Engineer: The target is a bacterial protein with a uracil-DNA glycosylase-like domain, and the binder is a nanobody.

Target sequence: MDAAGLLRQVRACRLCADSLPHGPRPVLQWHPDARILIAGQAPGRRVHASGLPFDDPSGERLRDWLGVDKTVFYDETRIAILPMAFCYPGTGKSGDLPPPPQCAAAWRQPLLDGLPHVQLTILLGQYAQRYHLPGRYPRLTEAVERWREHWPALLPLPHPSPRNQLWFRRHPWFEAELLPALRQRVAQALRG

Starting nanobody: EVQLVESGGRLVRTGGSLRLSCAASGFTFSIYAMGWFRQAPGKEREVVAAINRSGDFTTHASFVKGRFTISRDNAKNTVYLQMNSLKPEDTAVYYCAAKGNGYLPGIGFYDYWGQGTQVTVSS

The two are predicted to dock like this:
């Protein structure tokens, strides 16, 4: 099976159909030439409706963090975007429900194997961190504080949701130290 | 000790075919993804093809699409690259490499590398 065949199977996935309140609609961006991988959490309601990853306020913040515009961000030959689950899981009492684990169990390994050119992997939030760095850090904040341990190939980040505003206020080194390094690294990864 | 030993590189004419082999030892081959890479003089090393641990999923670089096929035989601990319709631009040292980390993508996470085999395509 080639890359196009794998992507067709992923986009046709119905594994969670019985539990998805708005039906299956996989949202991802993936091409074997991609040089950056963004590992997100799952589509929200707005992303589910549009079908475009990070077509929401989190995406606006993320693009600002990376120092890229929409043209670069949505170029699949440059940036892969793989949420931990590709379908909107629905909303519970405290916000969006967690990504169903069967999505990553079914698809993530072959999709990661198909990205040989990636030079920077960005992990957005606790679910991506738990998958890609299993057992390494007890808390998201610790992984982000120790971001230099995997630099320049891997970067754990907090999720760019506007709901995390208190976290950013409590960790000013994020904007002062991490974000400038990240913007420089993104520009470098996309040139080569 | 881990070893990856490429073989089969030689001089061939434009339009010809060649099969490269990479024999692996010293690690559990069947749980590693494998890749073929190449480096021409003065150029950076680039991915040619990659194959997952079971052999049921492959990727190929766009510059070799339709001409090269990666495969593996886990019983023989060997990965292959079948190269057809060769062009002078395919002249390079070809390396096989193994990746055990299934959680992270990219050339920087290939753990083991062979020493390479020279392929030369004459006009």
């Amino acid at each position: 099976m080639d890359a196009a065949g794998l992507l067709r199977q992923v986009r046709a996935c119905r594994l969670c159909a019985d539990s998805l309140p708005h039906g299956p609609r996989p949202v991802l961006q993936w091409h074997p030439d991609a040089r950056i991988l963004i590992a997100g959490q799952a589509p929200g309601r707005r992303v589910h409706a549009s079908g475009l990853p990070f077509d929401d306020p989190s995406g606006e913040r993320l693009r600002d963090w990376l120092g890229v515009d929409k043209t670069v961000f949505y170029d699949e030959t440059r940036i892969a975007i793989l949420p931990m689950a590709f379908c909107y899981p629905g909303t519970g009492k405290s916000g969006d429900l967690p990504p169903p684990p069967q999505c990553a169990a079914a698809w993530r390994q072959p999709l990661l194997d198909g990205l040989p050119h990636v030079q920077l992997t960005i992990l957005l939030g606790q679910y991506a961190q738990r998958y890609h760095l299993p057992g390494r850090y007890p808390r998201l904040t610790e992984a982000v504080e120790r971001w230099r341990e995997h630099w320049p190939a891997l970067l754990p980040l907090p999720h760019p949701s506007p709901r995390n505003q208190l976290w950013f206020r409590r960790h000013p080194w994020f904007e002062a130290e991490l974000l400038p390094a990240l913007r420089q690294r993104v520009a470098q990864a996309l040139r080569g | 000790e881990v070893q990856l030993v490429e073989s089969g590189g030689r001089l061939v004419r434009t339009g010809g075919s060649l099969r490269l082999s990479c024999a692996a030892s010293g690690f559990t081959f069947s749980i590693y993804a494998m890749g073929w890479f190449r480096q021409a003089p003065g150029k950076e090393r680039e991915v040619v093809a990659a194959i997952n641990r079971s052999g049921d999923f492959t990727t190929h670089a766009s510059f070799v699409k339709g001409r090269f096929t990666i495969s593996r035989d886990n019983a023989k601990n060997t990965v292959y690259l079948q190269m057809n319709s060769l062009k002078p631009e395919d002249t390079a040292v070809y390396y096989c490499a193994a990746k055990g980390n299934g959680y992270l993508p990219g050339i920087g996470f290939y753990d083991y590398w062979g020493q390479g085999t020279q392929v030369t395509v004459s006009s």

Where is the site?

Analyst: It spans helices, loops and strands, with a hydrophobic patch around the target's Leu37, Leu112 and Val118, and acidic Asp113 nearby. The nanobody meets it mainly through its CDR2 and CDR3 loops. All structures and binding effects here are computed, and would need experiments to confirm them. Numbering is sequential along each chain, and each variant is compared with the template, the best design so far.

Engineer: What happens with Tyr103 to Phe plus Gly106 to Ala, in CDR3?

Analyst: Tyr103 rests against the target's Tyr131, His132 and Pro134, with a backbone hydrogen bond to His132, while Gly106 bonds backbone to backbone with target Leu115. The variant ranks far lower and has no reliable pose. The lost hydroxyl or the added methyl could be responsible.

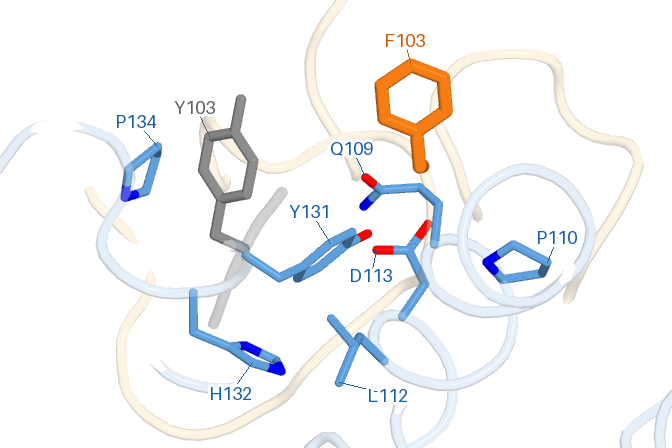
Tyr103 to Phe overlaid on the template's pose, with the old side chain gray, the new one orange, and target residues including Tyr131 and His132 blue. Here and below, any dashes link polar atoms that lie close in one sampled model; only those that persist from model to model count as bonds in the text.

Engineer: And Leu104 to Trp, in the same loop?

Analyst: Leu104 touches the target's Leu154. Predicted affinity falls with tryptophan. Its contacts are uncertain, but the broad ring may not fit where leucine does.

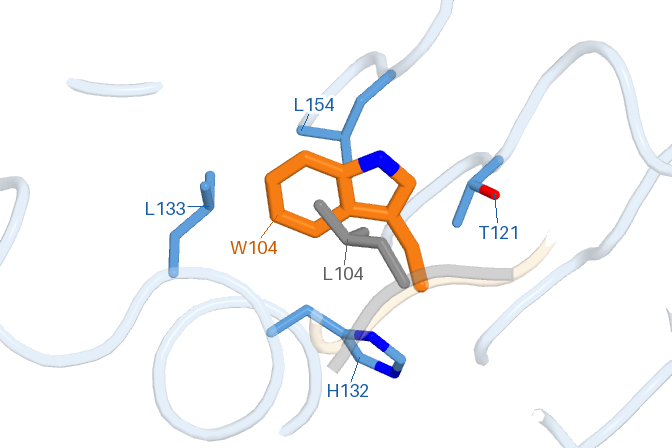
Leu104 to Trp, near target His132 and Leu154.

Engineer: What about Leu104 to Arg?

Analyst: Replacing that same contact with Leu154 is predicted to diminish binding greatly. No dependable pose emerges, though a long, charged side chain plausibly suits this hydrophobic neighbor poorly.

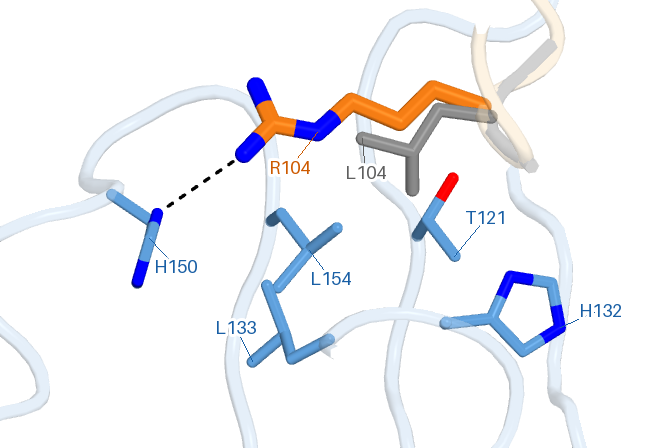
Leu104 to Arg, near target Thr121, His150 and Leu154.

Engineer: How do Phe57 to Val and Pro105 to Val fare together?

Analyst: Phe57, in CDR2, contacts the target's Met1, Asp2, Ala3, Leu6, Trp30 and Gly114. Pro105, in CDR3, sits against target Leu37, Leu112 and Val118. The pair is predicted to be very harmful, leaving the nanobody's placement unclear. Valine keeps both positions hydrophobic, so shape probably matters, but the blame cannot be divided.

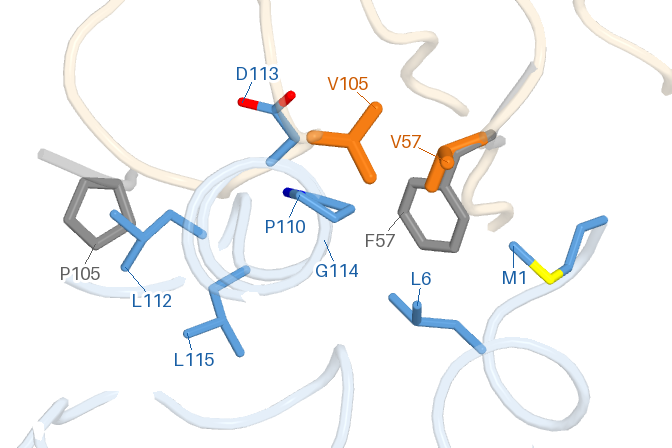
Phe57 to Val and Pro105 to Val overlaid on the template's pose, with target Met1, Leu6 and Leu112.

Engineer: What does Pro105 to Arg do?

Analyst: It takes proline off those three hydrophobic target residues, and predicted affinity falls steeply. The new contacts are unresolved, but burying a large charged group there would likely be costly.

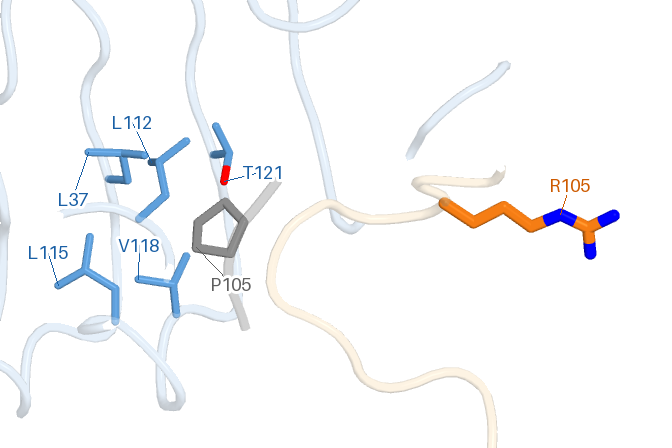
Pro105 to Arg overlaid on the template's pose, with target Leu37, Leu112 and Val118.

Engineer: And Phe57 to His?

Analyst: Phenylalanine covers the target's N-terminal residues and Trp30. With histidine, the variant ranks far lower and cannot be placed reliably. A smaller, more polar ring may be a poor substitute on this largely nonpolar surface.

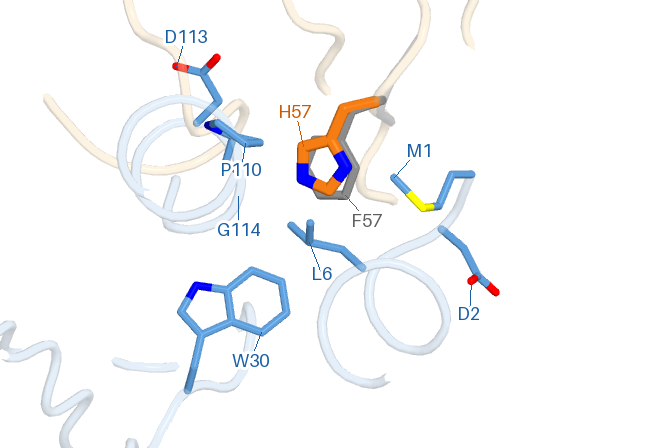
Phe57 to His overlaid on the template's pose, with target Met1, Leu6 and Trp30.

Engineer: What about Thr59 to Ser, also in CDR2?

Analyst: Thr59 lies against the target's Gly114. The change is predicted to diminish binding. The pose is uncertain, but serine lacks threonine's methyl group, which may supply packing or steady the local backbone.

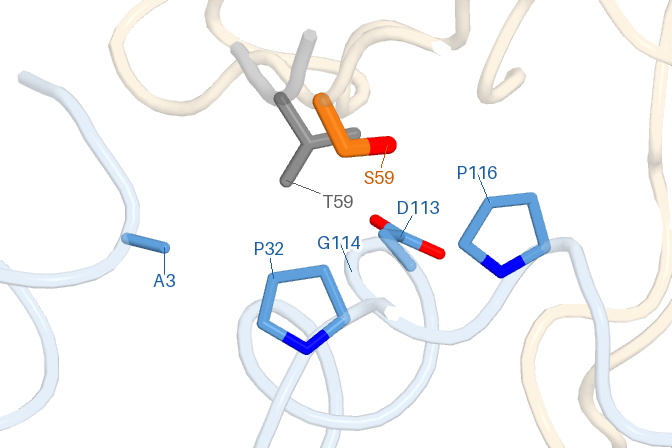
Thr59 to Ser, near target Pro32 and Gly114.

Engineer: How does Tyr103 to His compare?

Analyst: Tyrosine spans the target's Tyr131, His132 and Pro134, and histidine ranks lower. With no trustworthy pose, one can only infer that the smaller ring covers this stretch less well.

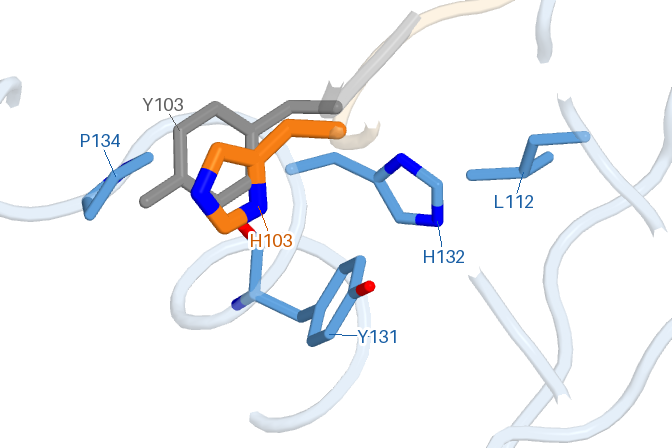
Tyr103 to His, near target Tyr131, His132 and Pro134.

Engineer: And Leu104 to Phe?

Analyst: Exchanging the leucine beside target Leu154 is predicted to be very harmful here, and the binding arrangement is unclear. A rigid ring may fit badly, although size alone cannot explain it, since the larger tryptophan costs less.

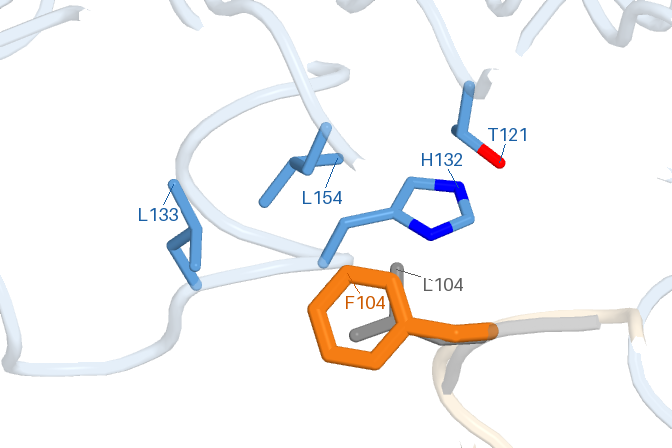
Leu104 to Phe, near target Thr121, His132 and Leu154.

Engineer: What if Leu104 to Phe comes with Gly106 to Ser?

Analyst: The original residues meet the target's Leu154 and the backbone of Leu115, respectively. This variant ranks far lower than the template, with no settled pose. Phenylalanine already does that alone, so serine's effect is unknown.

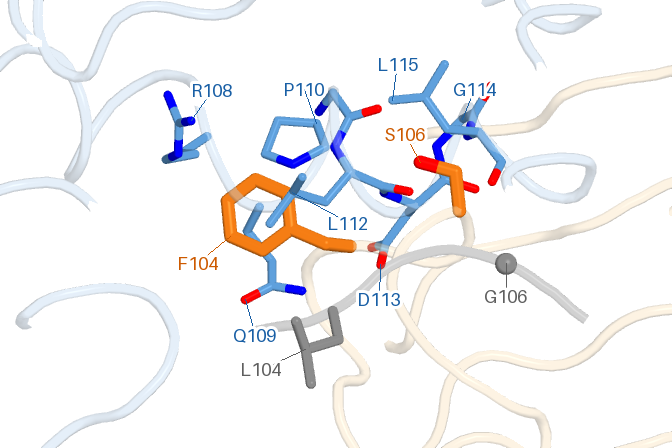
Leu104 to Phe and Gly106 to Ser overlaid on the template's pose, with target Leu112, Asp113 and Leu115.

Engineer: What about Ser54 to Asp with Tyr103 to Gly?

Analyst: Ser54, in CDR2, has no consistent target contact, whereas Tyr103 lies along the target's Tyr131, His132 and Pro134. Predicted affinity falls, and the new contacts cannot be assigned. Losing the ring is a plausible cause, but the added charge may contribute.

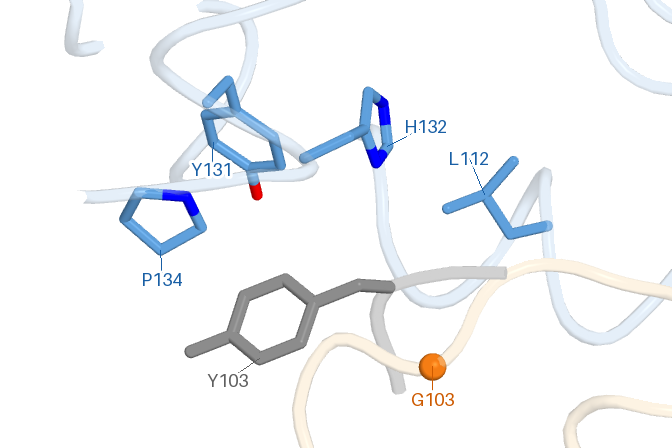
Tyr103 to Gly, near target Tyr131, His132 and Pro134.

Engineer: How does Pro105 to Ala fare?

Analyst: Proline occupies the target's Leu37, Leu112 and Val118 patch. Alanine is predicted to be harmful, though less so than arginine. Its placement is doubtful, but it probably fills less of the patch and leaves the loop more flexible.

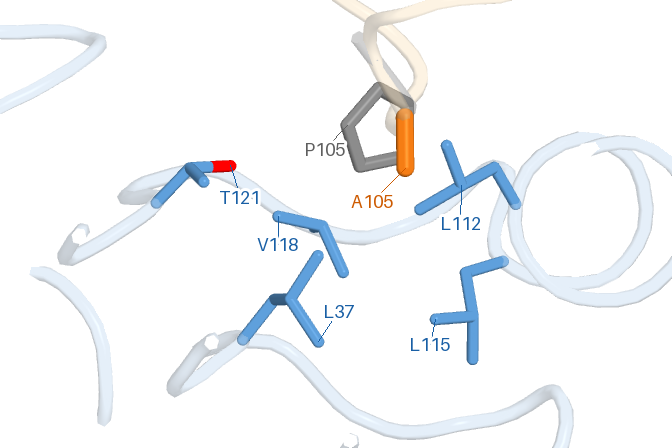
Pro105 to Ala, near target Leu37, Leu112 and Val118.

Engineer: And Leu104 to Gly?

Analyst: Removing the side chain that meets target Leu154 is predicted to be harmless. The variant ranks about the same, so the starting design remains the template. Glycine only grazes the target's Leu112 and His132. The binder's Lys99 gains a hydrogen bond to the backbone of target Leu112, and its Phe109 reaches Leu154. Meanwhile, binder Phe57 loses its packing with target Met1, as does Tyr103 with Tyr131 and His132. These shifts may cancel out.

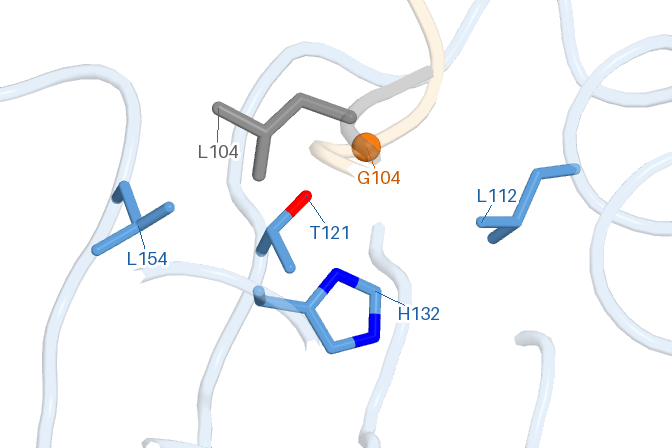
Leu104 to Gly, near target Leu112, His132 and Leu154.

Engineer: What does Gly102 to Pro do in CDR3?

Analyst: Gly102 makes a backbone hydrogen bond to the target's Gln109. Proline is predicted to boost binding, and this variant becomes the template. The same bond persists, so that contact does not explain the gain. Proline may hold the loop closer to its bound shape.

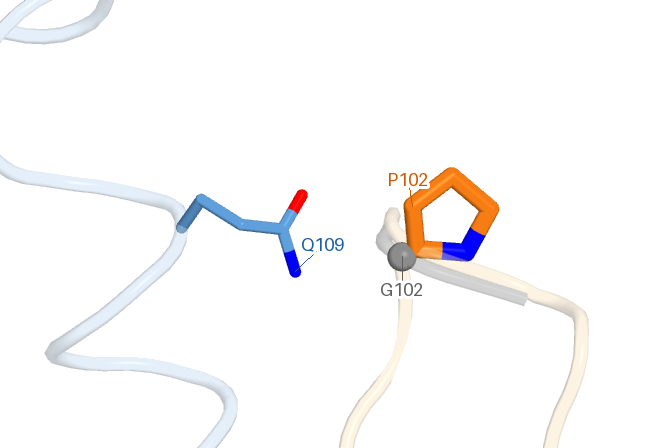
Gly102 to Pro, beside target Gln109.

Engineer: On that template, what about Phe109 to Ile?

Analyst: The binder's Phe109, in CDR3, leans on the target's Ala153. Predicted affinity falls sharply. Isoleucine makes no lasting target contact, and binder Phe57 loses target Met1. The binder's Gly106 and Ile107 gain backbone hydrogen bonds to target Leu115 and Pro116 relative to this template, but these apparently cannot offset isoleucine's shorter reach.

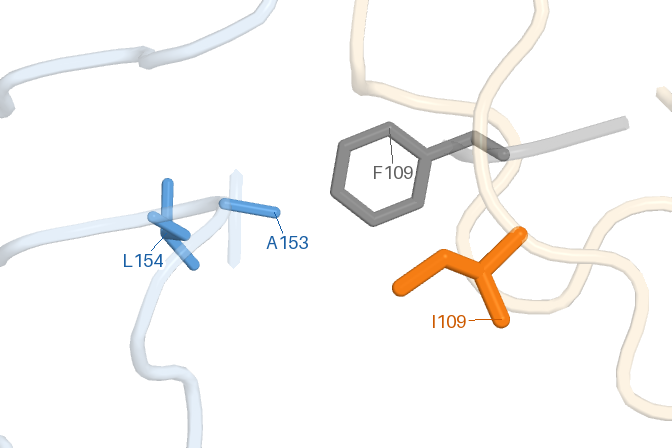
Phe109 to Ile, near target Ala153 and Leu154.

Engineer: And Gly106 to Glu with Ile107 to Leu?

Analyst: In this template, Gly106 lightly brushes the target's Leu115, Pro116 and Val118, and Ile107 skims Pro116, Val118 and Gln119. The pair ranks far lower and yields no credible pose. Glutamate may crowd a close backbone approach. That would fit every variant replacing Gly106, but none changes it alone.

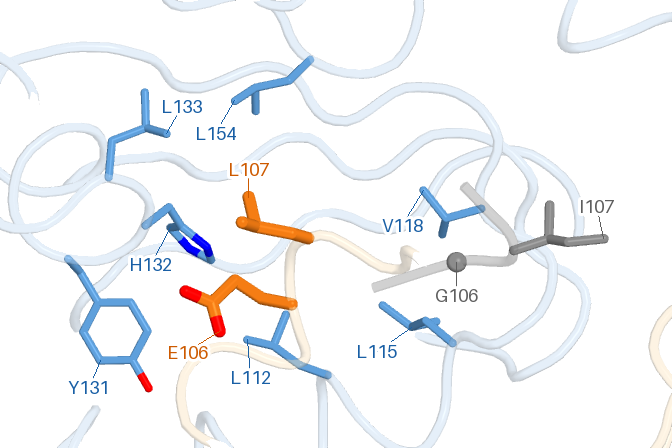
Gly106 to Glu and Ile107 to Leu overlaid on the template's pose, with target Leu112, Leu115 and Val118.

Engineer: How about Gly108 to Asn with Phe109 to Trp?

Analyst: Gly108, also in CDR3, has no regular target partner, while Phe109 touches target Ala153. Together the changes are predicted to be helpful, and both join Pro102 in the template. Asn108 hydrogen bonds to the backbone of target Gln119 and contacts Ala153, while Trp109 covers Ala153 and Leu154. Binder Leu104 loses a contact with target His132. The new bond, the wider ring or both could account for the gain.

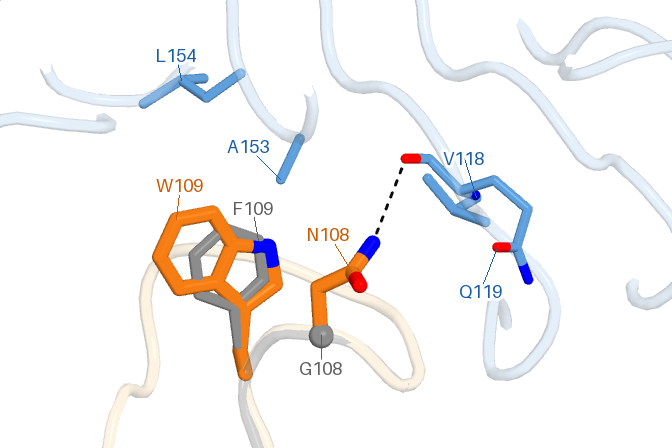
Gly108 to Asn and Phe109 to Trp, near target Gln119, Ala153 and Leu154.

Engineer: What happens with Ala33 to Leu, in CDR1?

Analyst: Ala33 makes no sustained contact with the target. Predicted affinity rises with leucine, and the change is kept. Leu33 settles against the target's Asp113, while binder Phe57 gives up its contact with that residue. The longer side chain probably fills space that alanine leaves open.

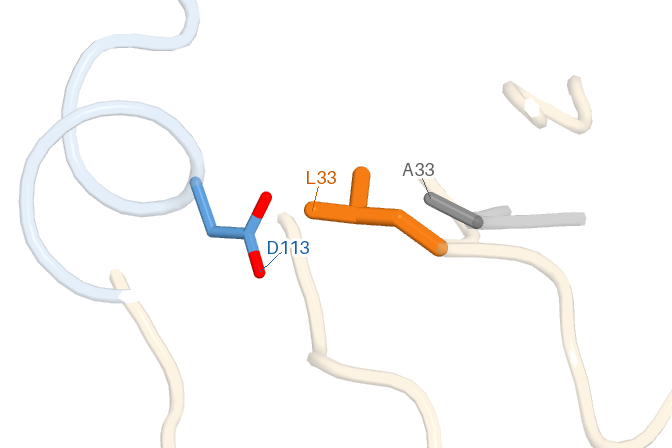
Ala33 to Leu, beside target Asp113.

Engineer: Which design ranks highest overall?

Analyst: The one combining Ala33 to Leu, Gly102 to Pro, Gly108 to Asn and Phe109 to Trp. It ranks far higher than the start, and its interface is predicted with confidence.

Its sequence: EVQLVESGGRLVRTGGSLRLSCAASGFTFSIYLMGWFRQAPGKEREVVAAINRSGDFTTHASFVKGRFTISRDNAKNTVYLQMNSLKPEDTAVYYCAAKGNPYLPGINWYDYWGQGTQVTVSS

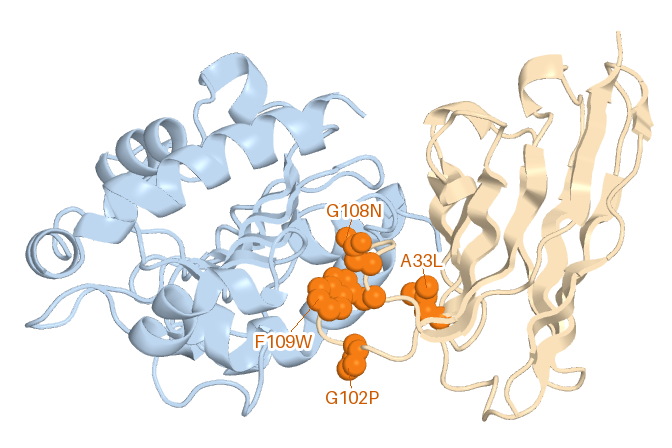
The whole final complex, with the target pale blue, the binder pale orange, and side chains that differ from the start as orange spheres.

Engineer: So what does this target want from a binder?

Analyst: The predictions favor closely fitted, largely nonpolar contacts. That means binder Phe57 on the target's N-terminal residues, Pro105 on its Leu37, Leu112 and Val118 patch, Tyr103 along Tyr131, His132 and Pro134, and a large aromatic at binder position 109 by target Leu154. Tryptophan there is favored together with Asn108, which bonds to the target's backbone.

They also favor a rigid proline at binder position 102, threonine over serine at 59, and leucine at 33 beside target Asp113, which forms a salt bridge with binder Arg53 in the final model. Binder position 104 accepts leucine or glycine, and Gly106 seems safest kept, though that evidence comes only from paired changes.

The predictions disfavor aromatic rings or arginine at binder position 104, arginine or alanine at 105, histidine at 57 or 103, and isoleucine at 109.